Minibinder against a surface-adhesin protein E-like domain

The only tryptophan at this binding site sits in a strand of the target, with its broad, greasy ring available to a partner. Valines, a leucine, a phenylalanine and an isoleucine on neighboring strands extend the hydrophobic surface, and a loop rich in prolines and bulky side chains borders it. Lysines and an aspartate add charge. The target is a surface-adhesin protein E-like domain-containing protein from Burkholderiaceae, and the sequence used may be one domain of it. The binder was a 72-residue minibinder with two helices joined by an acidic loop. Structures and binding effects alike were computed, by a structure prediction model that scored the interface; nothing here was measured.

Target sequence: MRTRNIIGALVVGTSLVAAPAAQAEWIPVQNNYSFNSEHIGIDGPMRAVFVRLDKHGTQGGKRYAYVVFRWQVDCTNWTVDVLSIAKYDANGNMVDSSTAPVGYHQPIQLFPETNGDALAKRVCAISSQKDFP

Starting binder sequence: QVNLKDVKKYIKEFLYYYLFILGGDKADDDDDDDDDDEDLDGLPEEQREQMKRLKKAFARFFRRLEKEEKQQ

Predicted starting complex, target first:
């Protein structure tokens, strides 16, 4: 009878050891779009961010699993400038890329209820980047 | 020196992914030369107007680059 009831002890889940580290990760937004939590450039109303779109396809006979953009979001004018586009296979190897011509900028006006609008809302809410260079 | 082939590729990719920025699943696959008009019908008017302005701006820019390359 003195068998200590180990029952309650097994719920040792009381040890909250898992610390969610703030790591470079793709933060999901919507419709297979995410943005990287690191490498966010902040300059006044401007946010430079890596955006990921999980979309499979083929480029030049090579399969890719996702696309990564470099966006520059203007949080005052509500525009995005697409600086680069890179396609990656499932292993994270780049299989294709293209970059905006030097000195050429063609900002896109962001309209309500679009993927770009949703991403900009998340990115423009970031006010400080103590963790990123 | 500007590589016109790389610029043309960027413009093509830009316009393709513009559709995904707006509406996602309505964009067609990789073959955008033959299917372009149907995608425009699926867009709200303001987005369609922006697409038209983007195409014109890119065409003027590319034509300027072609002219500059031939003068060099």
């Amino acid at each position: 009878m003195r068998t200590r009831n180990i029952i309650g002890a097994l719920v040792v889940g009381t040890s909250l050891v898992a610390a969610p580290a703030a790591q470079a990760e793709w933060i999901p937004v919507q419709n297979n779009y995410s943005f990287n939590s690191e490498h966010i450039g902040i300059d006044g109303p401007m946010r430079a961010v890596f955006v990921r779109l999980d979309k499979h396809g083929t480029q030049g006979g090579k399969r890719y699993a996702y696309v990564v953009f470099r966006w520059q979001v203007d949080c005052t004018n509500w525009t995005v400038d697409v600086l680069s586009i890179a396609k990656y296979d499932a292993n994270g190897n780049m299989v294709d890329s293209s970059t905006a011509p030097v000195g050429y900028h063609q900002p896109i006006q962001l309209f309500p209820e679009t993927n770009g609008d949703a991403l900009a809302k998340r990115v423009c809410a970031i006010s400080s980047q103590k963790d990123f260079p | 020196q500007v590589n016109l082939k790389d610029v043309k590729k960027y413009i093509k990719e830009f316009l393709y992914y513009y559709l995904f920025i707006l509406g996602g699943d309505k964009a067609d696959d990789d073959d955008d030369d033959d299917d372009d008009d149907e995608d425009l019908d699926g867009l709200p008017e303001e987005q369609r107007e922006q697409m038209k302005r983007l195409k014109k701006a890119f065409a003027r820019f590319f034509r300027r680059l072609e002219k500059e390359e031939k003068q060099q």

In the starting model, helix 1 of the binder lay over the strands. Its Ile21 packed on the target's Trp71, Tyr17 covered Leu53, Val67, Phe69, Ile85 and Lys87, and Tyr10 reached Pro101. Lys9 and Glu13 formed salt bridges with the target's Asp96 and Lys87. Helix 2 met the loops, with Phe61 on Pro101 and Tyr104 and Gln50 near Ile108 and Gln109. Each variant below was compared with the working design, which was replaced only when predicted binding improved.

The first variant carried D25I, in the loop between the helices. D25I binding outlook: likely neutral. Neither the old aspartate nor the new isoleucine had a steady contact with the target, so swapping charge for grease probably had little to act on there. The change was not kept.

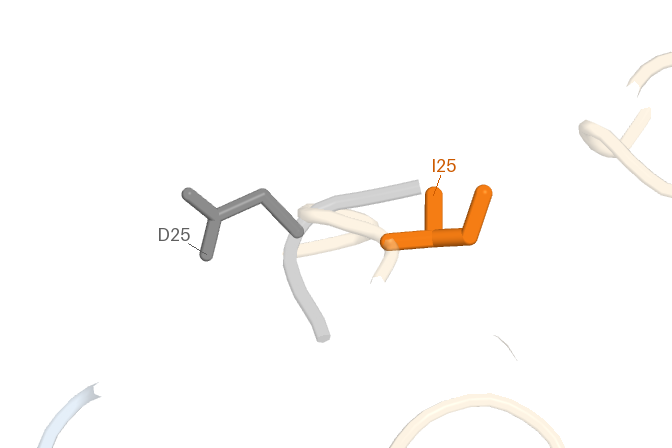
Close-up of D25I, with the old side chain in gray and the new one in orange; no target residue, which would be blue, is close enough to be drawn. Throughout, dashed lines are the polar contacts of just the one model drawn; the description keeps to bonds found in a majority of the models.

The next variant combined K9N and Y17E in helix 1 with G24Y in the loop. After these changes, the binder was predicted to hold on to the target far more loosely than the working design did. Lys9 had paired with the target's Asp96, Tyr17 had covered the hydrophobic strand patch, and Gly24 had only brushed Asn115. The model no longer settled on a trustworthy placement, so the new contacts could not be read. An acid among the target's hydrophobic side chains was likely a poor fit, but the three changes were not separated. The working design stayed as it was.

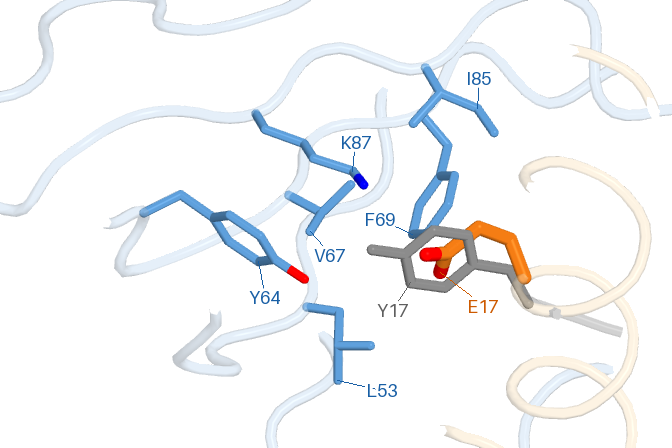
Close-up of Y17E, with the target's Leu53, Tyr64, Val67, Phe69, Ile85 and Lys87.

Q50E was tried alone, in helix 2. The mutant was predicted to bind the target far less avidly than the working design. Gln50 had packed on the target's Ile108 and Gln109, and its side chain had bonded to the backbone of Gln109. Glu50 kept that hydrogen bond, but packed on Phe111 instead of Ile108 and Gln109. This modest exchange did not account for so large a drop, and glutamine was retained.

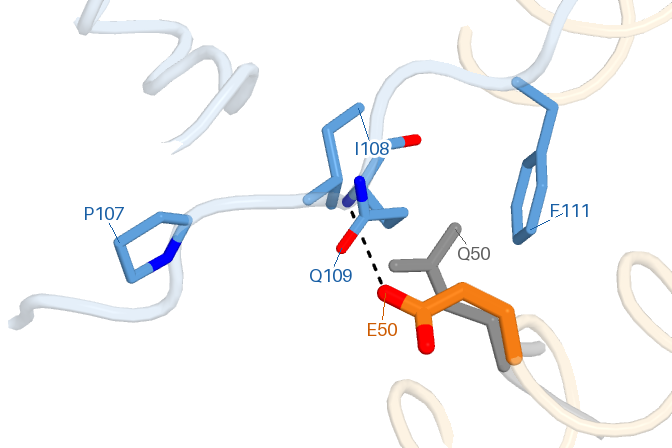
Close-up of Q50E, with the target's Pro107, Ile108, Gln109 and Phe111.

D30E lengthened another acidic side chain in the connecting loop. With D30E made in this binder, predicted binding to the target stayed about where it was. The residue had no steady target contact before or after, and the negative charge was preserved, so a neutral result was unsurprising. Asp30 remained in the working design.

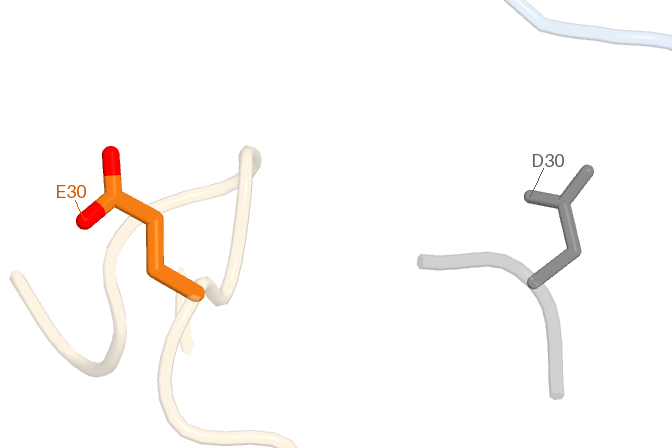
Close-up of D30E, with the old binder laid onto the new pose; no target residue is close enough to be drawn.

Y10R put a long, positively charged side chain in helix 1. Once Y10R was in the sequence, predicted affinity was far lower. Tyr10 had packed on the target's Ser98, Thr99, Ala100 and Pro101, while its side chain bonded to the backbone of Val82. With arginine, no reliable arrangement of the two proteins emerged. Losing the aromatic ring beside Ala100 and Pro101 likely hurt. The change was dropped.

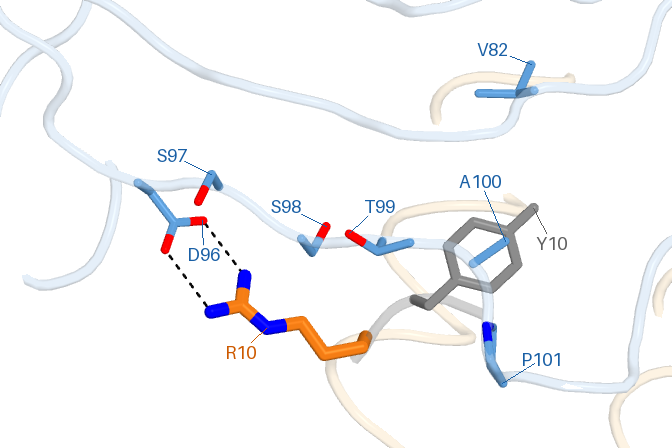
Close-up of Y10R, with the target's Val82, Asp96, Ser97, Ser98, Thr99, Ala100 and Pro101.

Y18F removed only a hydroxyl group, again in helix 1. The Y18F variant's engagement with the target likely faded. Both the tyrosine and the phenylalanine packed on the target's Ile108, and the binder's Tyr16 even gained a hydrogen bond to the target's Lys55. The contacts therefore left the loss unexplained. Tyr18 was kept.

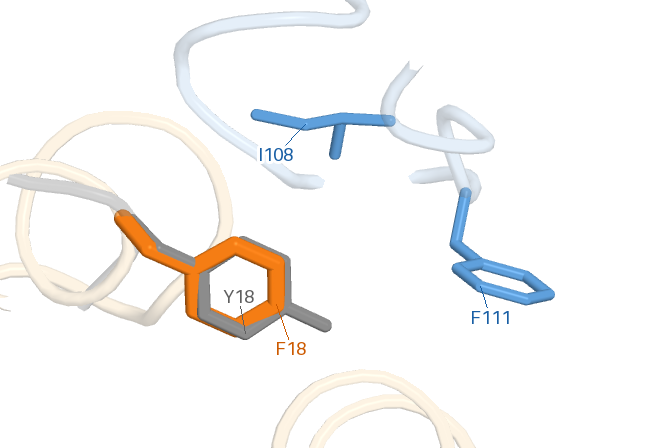
Close-up of Y18F, with the target's Ile108 and Phe111.

I21V shortened the side chain facing the target's tryptophan. I21V binding outlook: likely neutral. Ile21 had packed on Trp71, and its backbone had bonded to Tyr33, Asn115 and Gly116. Val21 kept all of these except the bond to Tyr33, while Phe14, Tyr16 and Leu54 of the binder each picked up a contact. Valine, though smaller, is still hydrophobic, which likely suited Trp71. With no clear gain, isoleucine stayed.

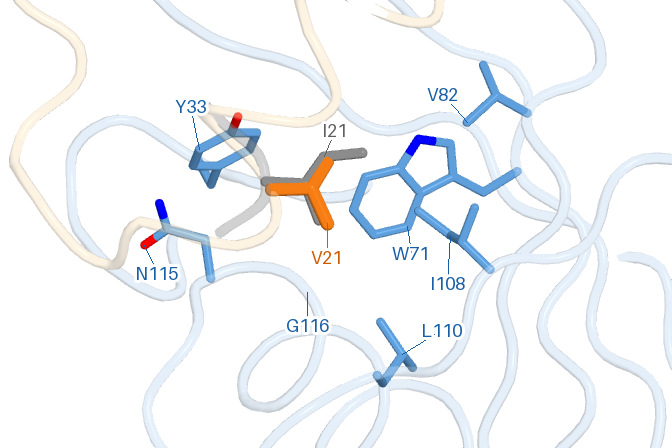
Close-up of I21V, with the target's Tyr33, Trp71, Val82, Ile108, Leu110, Asn115 and Gly116.

Y10M and Y16K in helix 1 were then joined by A57P in helix 2. After this trio, the binder was expected to hold the target much more loosely than the working design did. Tyr10 had made the contacts described above, whereas Tyr16 had only grazed the target's Lys55 and Ala57 had lightly touched Tyr104 and Gln106. The resulting pose was too uncertain to interpret. Proline commonly disrupts a helix, and lysine would bring like charge toward Lys55, but the test could not apportion the loss. None of the three was adopted.

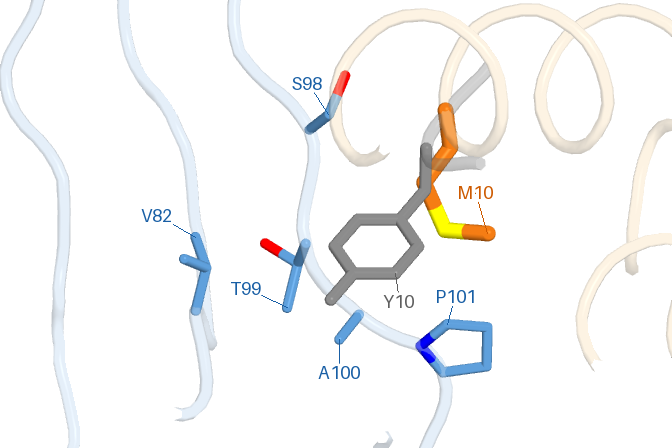
Close-up of Y10M, with the target's Val82, Ser98, Thr99, Ala100 and Pro101.

Another variant placed Y10F, E13K and I21V together in helix 1. This mutant was predicted to bind the target far less avidly than the working design. Glu13 had formed a salt bridge with the target's Lys87, although it also sat near the like-charged Asp96. Again, no dependable pose was found. I21V had been neutral alone, so it was an unlikely sole cause; reversing the charge opposite Lys87 was a plausible contributor, but Y10F was present too. All three positions reverted.

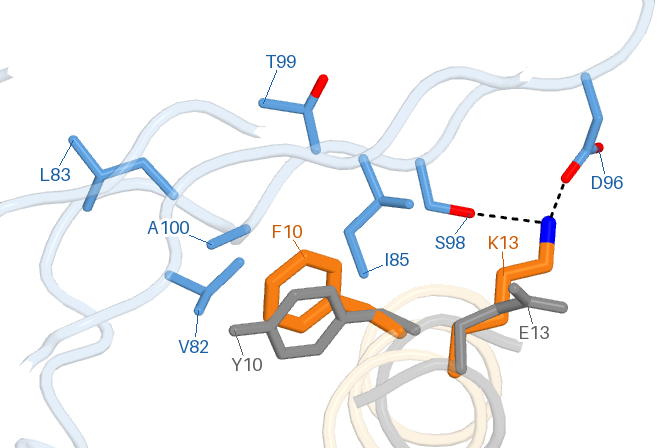
Close-up of Y10F and E13K, with the target's Val82, Leu83, Ile85, Asp96, Ser98, Thr99 and Ala100.

Y10F returned with Q50E and R60E, the last two in helix 2. With all three made in this binder, predicted binding to the target went down. Phe10 kept the packing on Ser98 through Pro101 and added Ile85, but lost the side-chain bond to the backbone of Val82. Glu50 again kept its bond to Gln109 and packed on Phe111, losing Ile108. Residue 60 had no steady target contact either way. The missing tyrosine hydroxyl may have contributed, though the grouped changes left this open. The working design was unchanged.

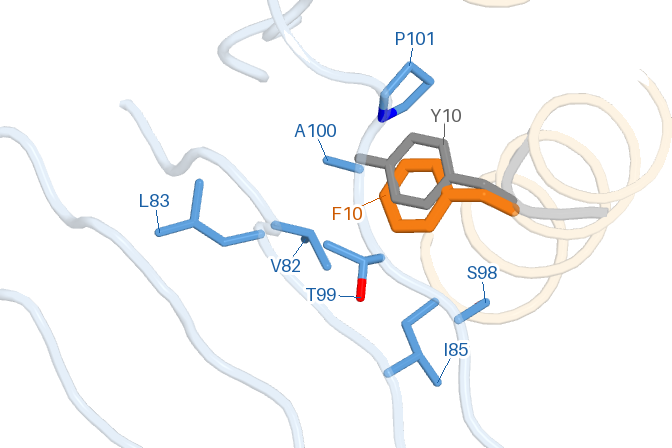
Close-up of Y10F, with the target's Val82, Leu83, Ile85, Ser98, Thr99, Ala100 and Pro101.

F61A cut back a large side chain in helix 2. Once F61A was in the sequence, predicted affinity was far lower. Phe61 had packed on the target's Pro101 and Tyr104. Ala61 still touched Tyr104, and its backbone bonded to that residue, but contact with Pro101 disappeared. The small methyl group likely covered too little of this surface, even though Val7 and Tyr16 gained contacts elsewhere. Phe61 was restored.

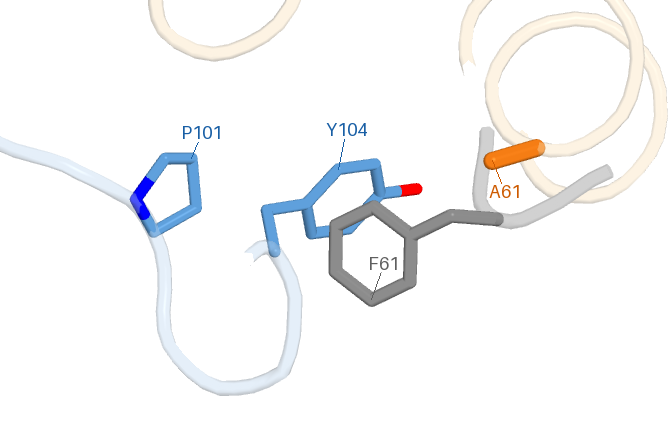
Close-up of F61A, with the target's Pro101 and Tyr104.

I21M put a longer, flexible hydrophobic side chain opposite the target's tryptophan. The I21M variant's engagement with the target likely intensified. Met21 held on to Trp71 and all the backbone bonds of Ile21, and also packed on Val80 and Ile108. The added reach likely outweighed a backbone bond lost between the binder's Phe20 and the target's Tyr33. I21M was carried forward into the working design.

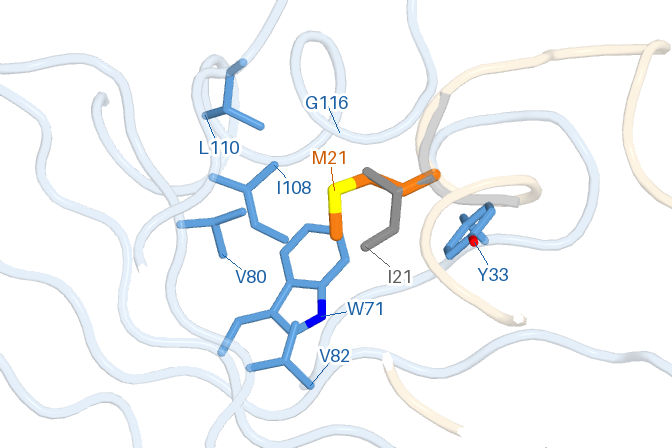
Close-up of I21M, with the target's Tyr33, Trp71, Val80, Val82, Ile108, Leu110 and Gly116.

On that background, Q47M, A57K and F61W were introduced together in helix 2. Q47M, A57K and F61W binding outlook: likely strongly negative. Met47 packed on the target's Phe111 as Gln47 had, and Trp61 still met Pro101 and Tyr104. Lys57 kept only a faint touch on Gln106, losing the one on Tyr104, while the backbone of Tyr10 gained a bond to Ser98. These contacts did not explain the size of the loss, nor did the test show which change caused it. All three were discarded.

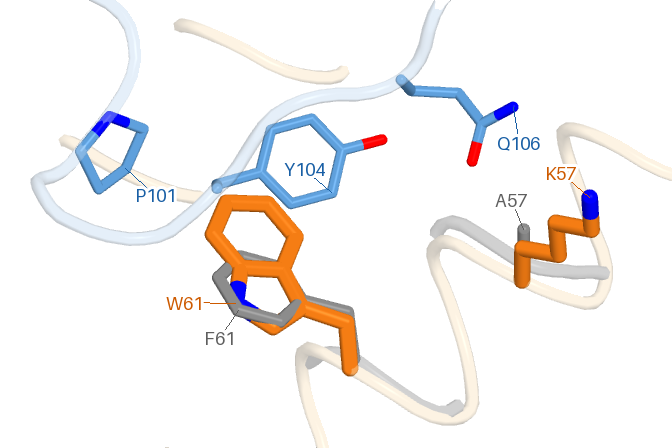
Close-up of F61W and A57K, with the target's Pro101, Tyr104 and Gln106.

Y10F was next tested by itself, with Met21 in place. After Y10F, the binder was predicted to hold on to the target more loosely than the working design did. Phe10 packed on Thr99, Ala100 and Pro101 as before and added Ile85 and Ser98, but it could not replace the tyrosine side chain's bond to the backbone of Val82. Losing that polar contact likely mattered more than the extra packing. Phe58 of the binder also let go of Gln106. Tyr10 stayed.

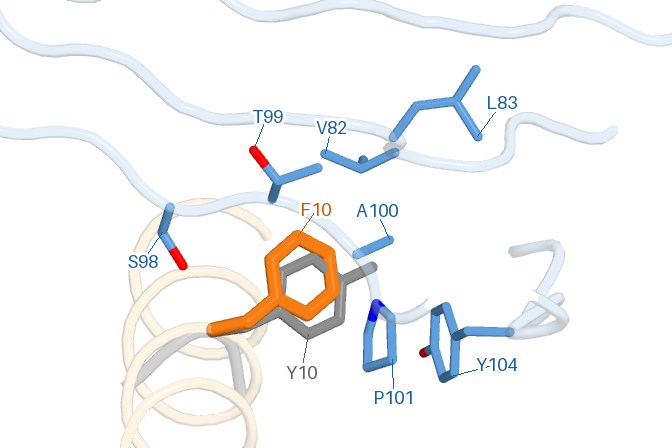
Close-up of Y10F, with the target's Val82, Leu83, Ser98, Thr99, Ala100, Pro101 and Tyr104.

A further variant joined Y18A in helix 1 to Q50E and F61Y in helix 2. This mutant was predicted to bind the target more avidly than the working design. Ala18 barely met Ile108, where Tyr18 had packed, but Leu22 now packed on Ile108 and Phe111, and Met21 gained Leu110. Glu50 kept its bond to the backbone of Gln109 and its packing on Gln109 and Phe111, and Tyr61 stayed on Pro101 and Tyr104. Phe20 lost Leu53, and Met21 lost its backbone bond to Tyr33. The smaller alanine may have made room for Leu22, but the gain belonged to the set. All three changes entered the working design.

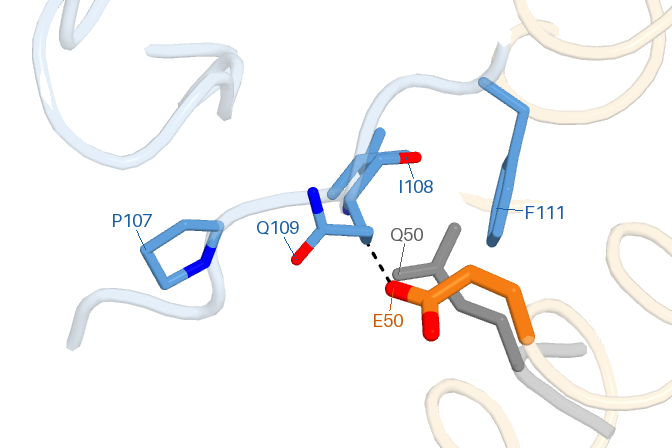
Close-up of Q50E, with the target's Pro107, Ile108, Gln109 and Phe111.

F14T, F20L and L22Y altered three hydrophobic side chains of helix 1 together. With them made in this binder, predicted binding to the target stayed about level. Thr14 kept Val82 but lost Ile108, and Leu20 preserved Phe20's contacts with Lys55 and Asn115. Tyr22 gave up Ile108, packed on Phe111 and Thr114, and gained a side-chain bond to the backbone of Gln109. Gains and losses probably offset one another. The earlier residues were retained.

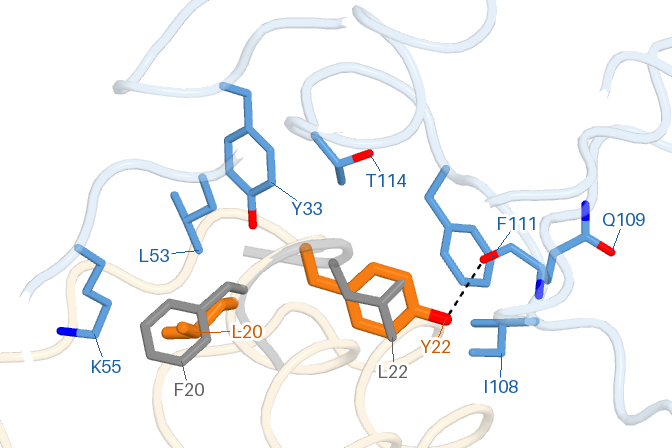
Close-up of L22Y and F20L, with the target's Tyr33, Leu53, Lys55, Ile108, Gln109, Phe111 and Thr114.

F20L reappeared with L54V and K55M, both in helix 2. Once these were in the sequence, predicted affinity was about unchanged. Leu20 still packed on the target's Lys55 but lost its backbone bond to Asn115. Val54 kept Gln106 and Ile108, while the binder's own residue 55 had no steady target contact before or after. Similar hydrophobic character likely made the swaps at 20 and 54 tolerable. None was carried forward.

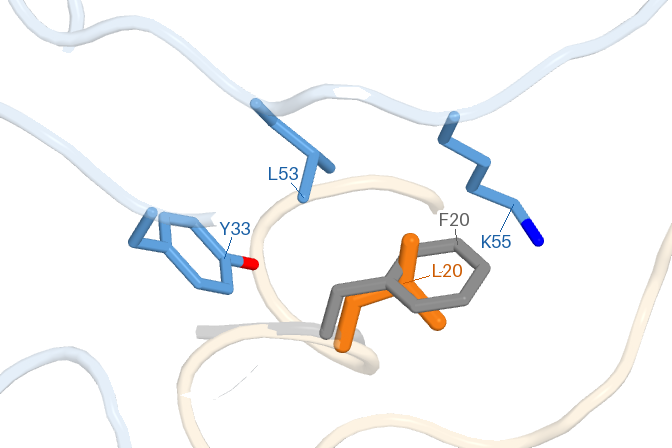
Close-up of F20L, with the target's Tyr33, Leu53 and Lys55.

The best design overall was the one carrying I21M, Y18A, Q50E and F61Y. It was predicted to bind far better than the starting binder, with a confidently modelled interface.

Final binder sequence: QVNLKDVKKYIKEFLYYALFMLGGDKADDDDDDDDDDEDLDGLPEEQREEMKRLKKAFARYFRRLEKEEKQQ

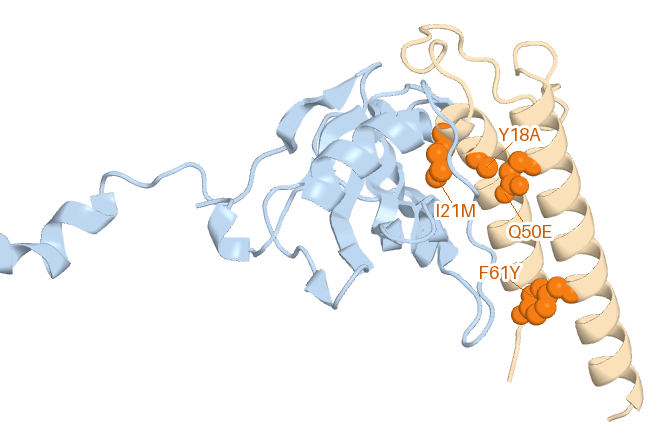
The whole final complex, with the target in pale blue, the binder in pale orange, and the side chains that differ from the start as orange spheres.

For this target, the predictions favored a helix presenting hydrophobic side chains to the strands. Position 21 carried much of that contact: methionine was preferred beside Trp71, and valine was tolerated when tested alone. Tyrosine was the best residue tried at position 10, where it combined packing near Pro101 with a bond to the backbone of Val82; phenylalanine alone was worse and arginine much worse. At position 17, the model used an aromatic ring over the strand patch, and an acid there appeared only in a group that failed to give a reliable pose.

The loop side favored a large aromatic residue at position 61, since alanine was much worse. Tyrosine there belonged to an improved set, although tryptophan fell in a poor one. Position 18 was less settled: alanine came with the improved set, while phenylalanine alone was worse. Glutamate at position 50 depended on its surroundings, being harmful alone in the starting binder yet present in the best design. Leucine at position 22 supported the final contacts with Ile108 and Phe111, though tyrosine was tolerated within a neutral group.

Charge was best matched to the target, with Lys9 facing Asp96 and Glu13 facing Lys87, though neither position was tested in isolation. The predictions argued against losing the ring at position 10 or shrinking position 61 to alanine, and gave reason for caution about proline or lysine at position 57. Changes at loop positions 25 and 30, away from the target, offered little.